Q: The target is the bacterial protein ElaA: MTWAIAEAATDDDRAACLALRIAVFCGEQGVTREEEIDGLDEGARHLLATVDGAPAGTLRLRFTGEAAKIERVCVARAHRGTGLGAALLREGLRVAAEAGATEARLGAQVAVIPFYERLGFAAHGPEYLDARIPHRDMTRPLP

The starting minibinder is: SNILVLEVINKSKKPYFIFAFRLKGKYYITVSDVGNPMEMFLVKKEDVEKKLNELIEFVRARN

A: All structures and binding outcomes here are computed predictions, not measurements.

Q: What do the binder mutations R22->K and K24->R do together?

A: Beforehand, R22 forms a salt bridge with target D12, and loop residue K24 has no steady partner. Predicted binding is greatly improved, and both are kept. K22 only grazes D12, R24 pairs with target D13, and binder M38 gains target A76. The relocated charge pair may help, but neither mutation can be credited alone.

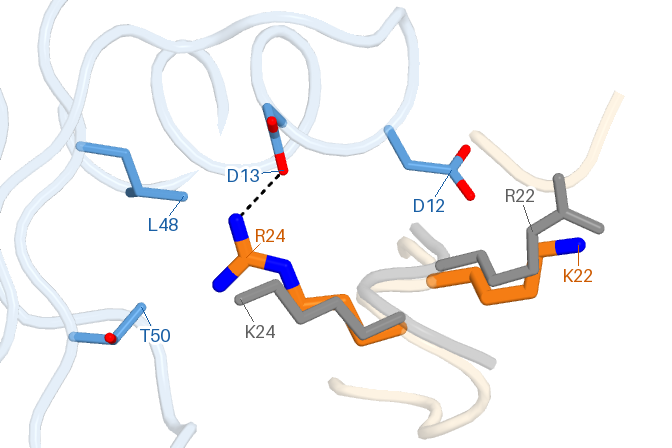
R22->K and K24->R near target D12, D13, L48 and T50, with old side chains gray, new ones orange and target residues blue. These views use one predicted model apiece and draw its polar contacts as dashes; the text counts only contacts that most of the models share.

Q: What about F19->W, on the second strand?

A: F19 rests against L18 and A19 of a target helix. The candidate underperforms in silico, so phenylalanine stays. Tryptophan adds target I22, but binder I3 and V5 lose target A15 and R33, respectively. The larger ring probably crowds its neighbours away.

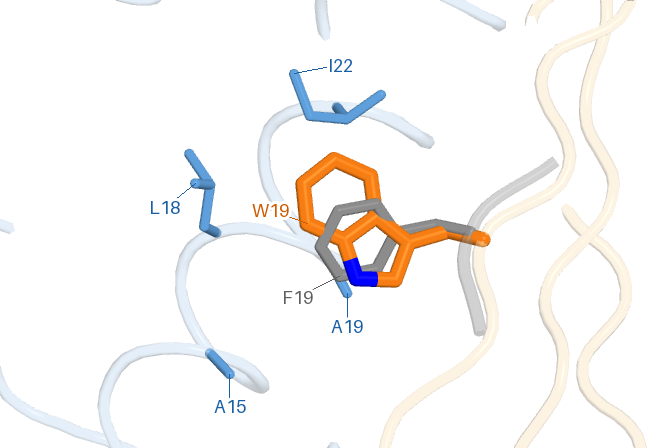
F19->W beside target A15, L18, A19 and I22.

Q: And V34->G?

A: This loop valine shares a backbone hydrogen bond with target G27. Predicted affinity falls sharply, and the mutation is dropped. No reliable binding arrangement emerges. Glycine could make the same bond, so the trouble may be a loop that becomes too flexible.

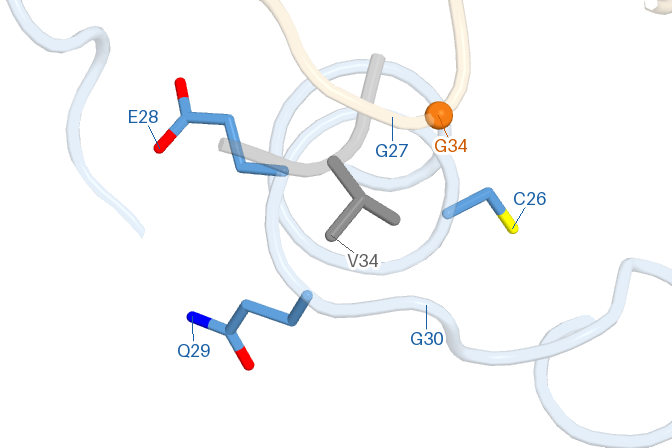
V34->G near target C26 through G30.

Q: How does S32->N with M38->Q fare?

A: S32, on the third strand, touches target A23 and G27 and hydrogen-bonds to the A23 backbone. Loop residue M38 lies against target A23 and A76, its backbone bonding to E28. The predicted effect is strongly negative, so neither is kept. N32 only brushes the target, Q38 has no stable contact, and binder F17 and F19 lose packing, despite new hydrogen bonds elsewhere. Added bulk at 32 or polarity at 38 could be responsible.

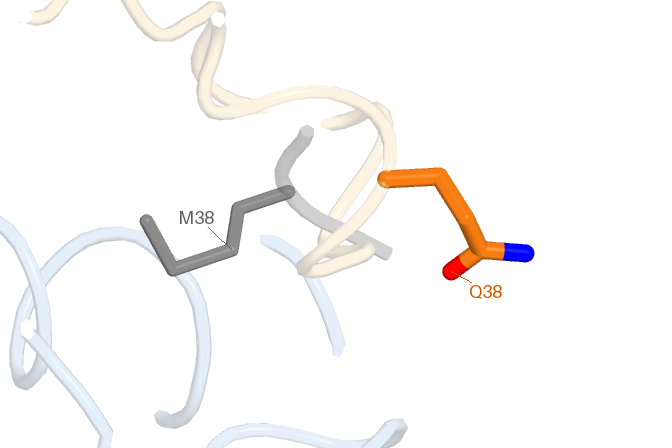
M38->Q, with the earlier binder overlaid on the new pose.

Q: What happens with R24->P?

A: R24 holds the salt bridge to target D13. Predicted binding is greatly reduced, and arginine stays. The binder sits differently, with P24 just skimming target D11. Proline removes the charge and restricts the backbone, which may reshape the loop.

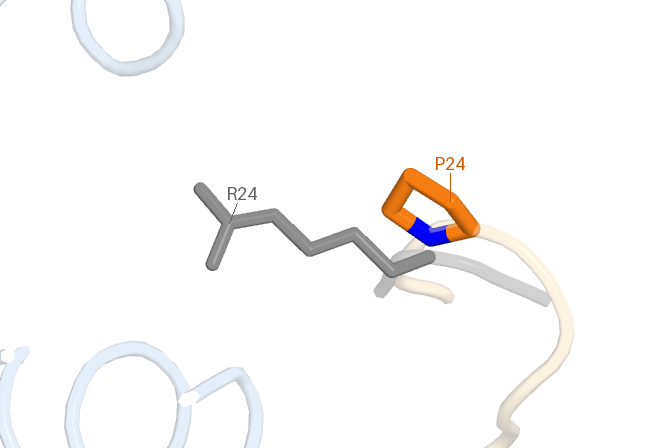
R24->P, with the earlier binder superimposed on the new pose.

Q: And M38->A?

A: The methionine side chain covers target A23 and A76. Predicted affinity falls, so M38 remains. Alanine keeps the backbone bond to target E28 but loses that packing, while contacts near the binder's N-terminus shift. A long nonpolar side chain seems useful here.

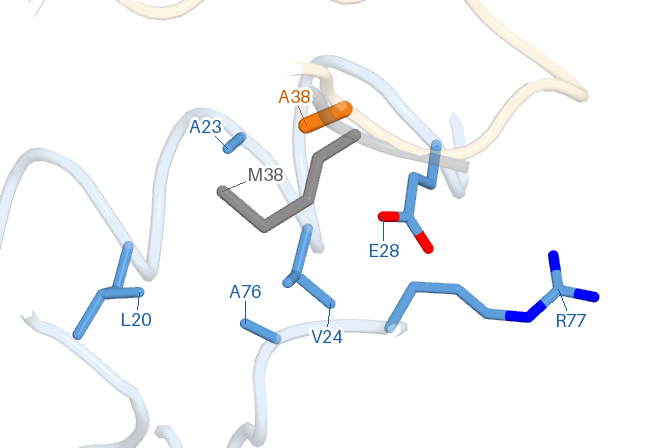
M38->A near target A23, E28, A76 and R77.

Q: What does L23->P do?

A: L23, on the second strand, nestles among target A16, L48 and P55. This candidate underperforms badly in silico and is discarded. It cannot be placed on the target with confidence. Proline lacks a backbone amide hydrogen and probably disrupts the strand, besides removing leucine's packing.

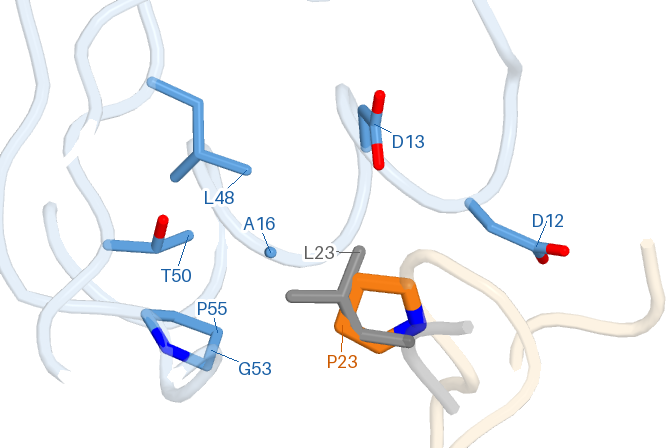
L23->P among target D13, A16, L48 and P55.

Q: How about M38->D?

A: M38 supplies nonpolar contact with target A23 and A76, plus the backbone bond to E28. The predicted effect is strongly negative, and methionine is retained. No dependable pose appears. Aspartate plausibly suits the alanine patch poorly and may repel target E28.

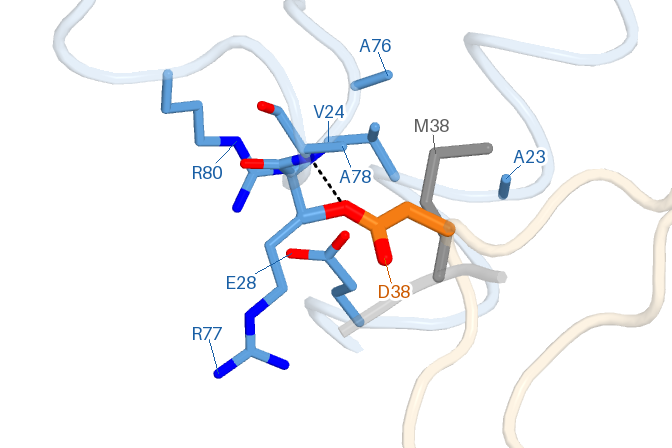
M38->D near target A23, E28, A76 and R77.

Q: And F17->D?

A: F17, on the second strand, spans target I22, C26, G27 and R33. Predicted binding is reduced, so the ring stays. Aspartate forms a salt bridge with R33, which apparently cannot make up for the broad packing it gives away.

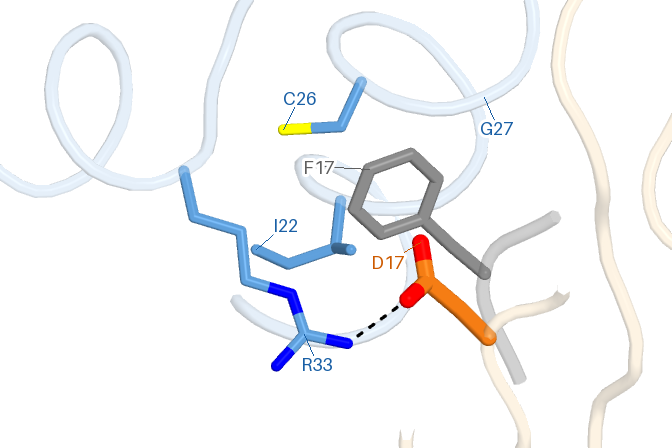
F17->D beside target I22, C26, G27 and R33.

Q: What comes of D33->G?

A: Loop residue D33 makes only glancing contact with target G27 and E28. Predicted affinity rises sharply, making this the best design so far. Glycine touches the same residues just as lightly, so contacts do not explain the gain. It may relieve repulsion from E28 or let the loop turn more easily.

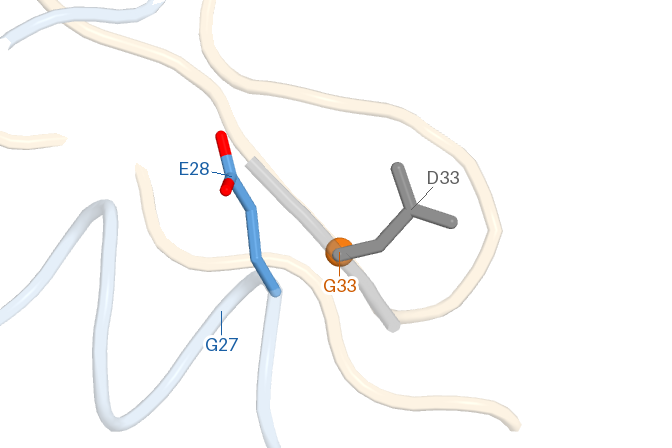
D33->G next to target G27 and E28.

Q: On that background, what does F17->T do?

A: F17 still reaches target I22, C26, G27 and R33. The predicted effect is negative, and the mutation is set aside. Threonine retains only I22, suggesting again that this patch needs a broad side chain.

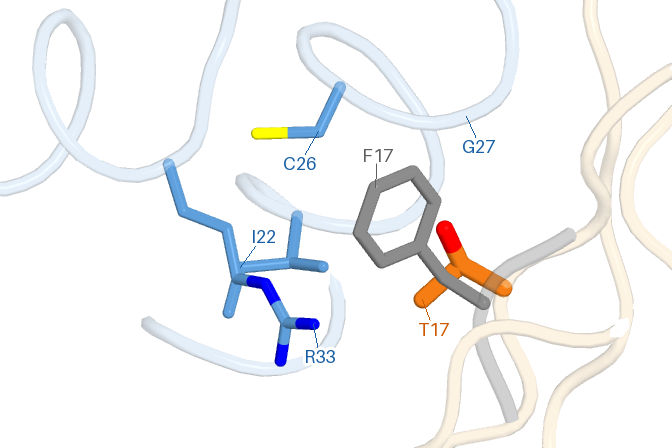
F17->T beside target I22, C26, G27 and R33.

Q: And M40->Y, on the fourth strand?

A: M40 leans on target P55. Predicted affinity falls steeply, so methionine stays. Tyrosine touches target A54 and P55 and hydrogen-bonds to the P55 backbone. Elsewhere, binder N2 gains a bond to target D12, and binder S1 loses target D11. These contacts do not account for the drop, though the rigid ring may fit less comfortably.

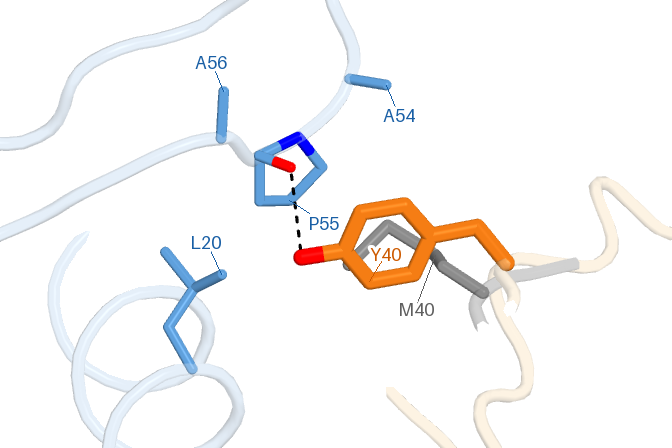
M40->Y near target L20, A54, P55 and A56.

Q: How does R24->H compare?

A: R24 is paired with target D13. Predicted binding is essentially unchanged, and arginine is carried forward. Histidine merely brushes target D13 and G53, so the salt bridge looks dispensable. That points to backbone distortion as the likelier problem with proline here.

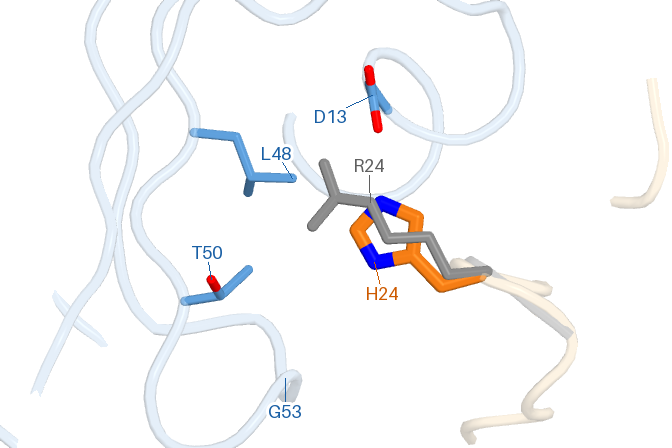
R24->H near target D13, L48, T50 and G53.

Q: What about F19->V?

A: Binder F19 now contacts target L18, A19 and I22. The candidate outperforms the best design so far in silico and replaces it. Valine keeps A19 and I22. Binder I3 gains target L18 and A19, and binder V5 gains I22, although binder S1 loses target D11. The smaller side chain seems to let its neighbours settle against the helix, the reverse of tryptophan's effect.

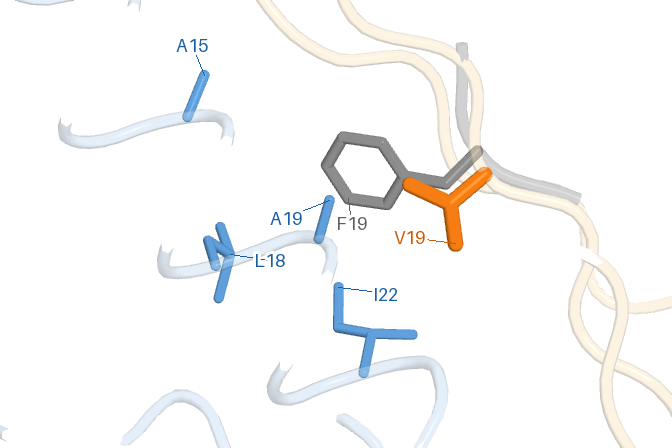
F19->V beside target A15, L18, A19 and I22.

Q: And L23->Y together with V34->A?

A: L23 touches target D13, A16, L48 and P55, while V34 bonds to the target G27 backbone. The predicted effect is roughly neutral, so neither is adopted. Tyrosine adds target T50, and binder G35 takes over the G27 bond as A34 loosens. Binder M38 gains packing against target E28, but binder M40 loses P55. Both mutations may be tolerated, or their effects may cancel.

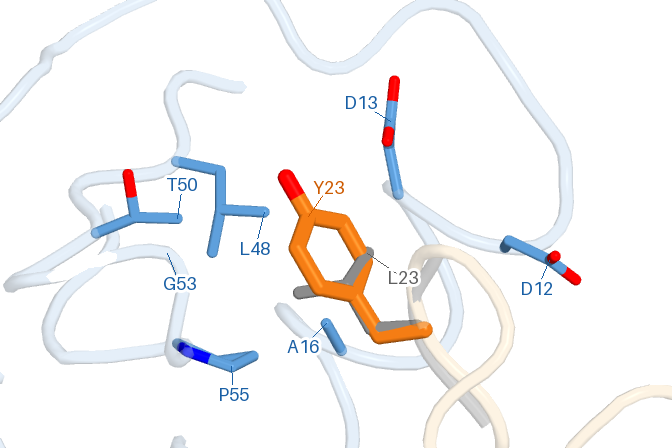
L23->Y among target D13, A16, L48, T50 and P55.

Q: What does N2->L change?

A: N2, in the N-terminal loop, lightly touches target D11, D12 and A15. Predicted affinity holds about level, and asparagine stays. Leucine settles on target A15, L18 and A19, and the binder S1 backbone bonds to D12. However, binder I3 gives up L18 and A19, so one nonpolar side chain apparently just replaces another.

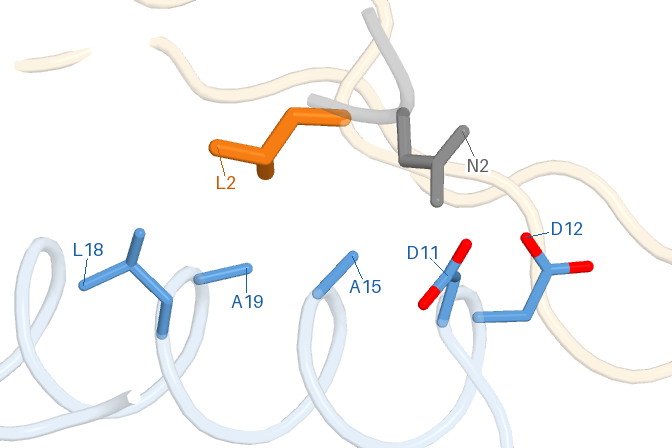
N2->L near target D11, D12, A15, L18 and A19.

Q: And V19->I?

A: Binder V19 sits against target A19 and I22. Predicted binding is about unchanged, so valine remains. Isoleucine also reaches target A23, but either branched side chain seems to fill the space adequately.

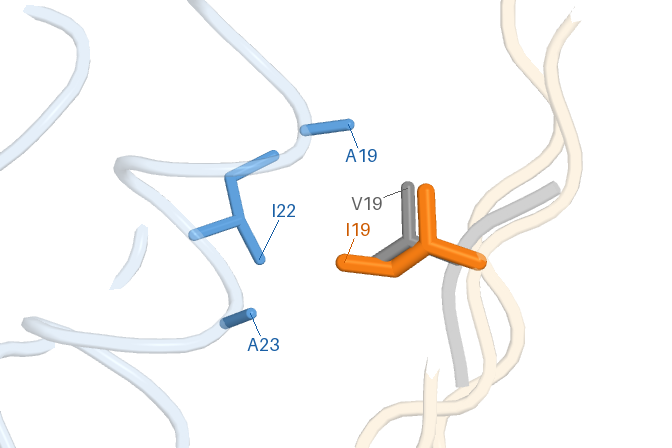
V19->I beside target A19, I22 and A23.

Q: Which design is best overall?

A: The one carrying R22->K, K24->R, D33->G and F19->V, which far outperforms the start in silico and has a confidently predicted interface: SNILVLEVINKSKKPYFIVAFKLRGKYYITVSGVGNPMEMFLVKKEDVEKKLNELIEFVRARN

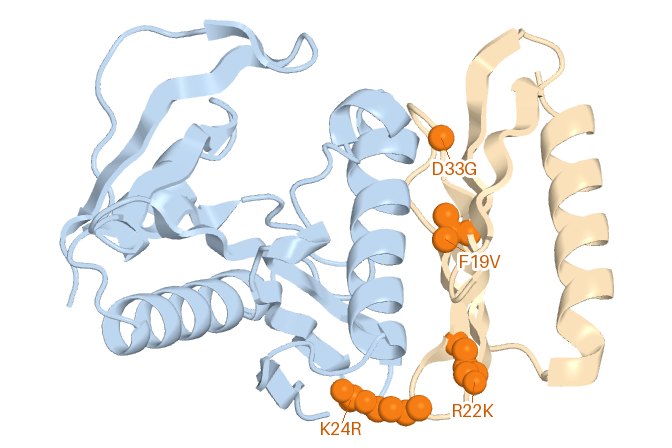
The final complex, with the target pale blue, the binder pale orange and side chains that differ from the start as orange spheres.

Q: What does this target want from a binder?

A: The predictions favor a nonpolar sheet face fitted closely to the target helix around A19. On the binder, that means a broad ring at 17 and a compact valine or isoleucine at 19, leaving room for I3 and V5. Binder F21, L23, Y28 and M40 gather around target P55, though F21 and Y28 are never varied. Methionine is favored at 38, over target A23 and A76, and glycine over aspartate at 33, between the hydrogen bonds made by binder S32 and V34. Position 24 accepts arginine or histidine.

The predictions disfavor proline at 23 or 24, glycine at 34, small polar residues at 17, tryptophan at 19, tyrosine at 40, alanine or aspartate at 38, and S32->N combined with M38->Q.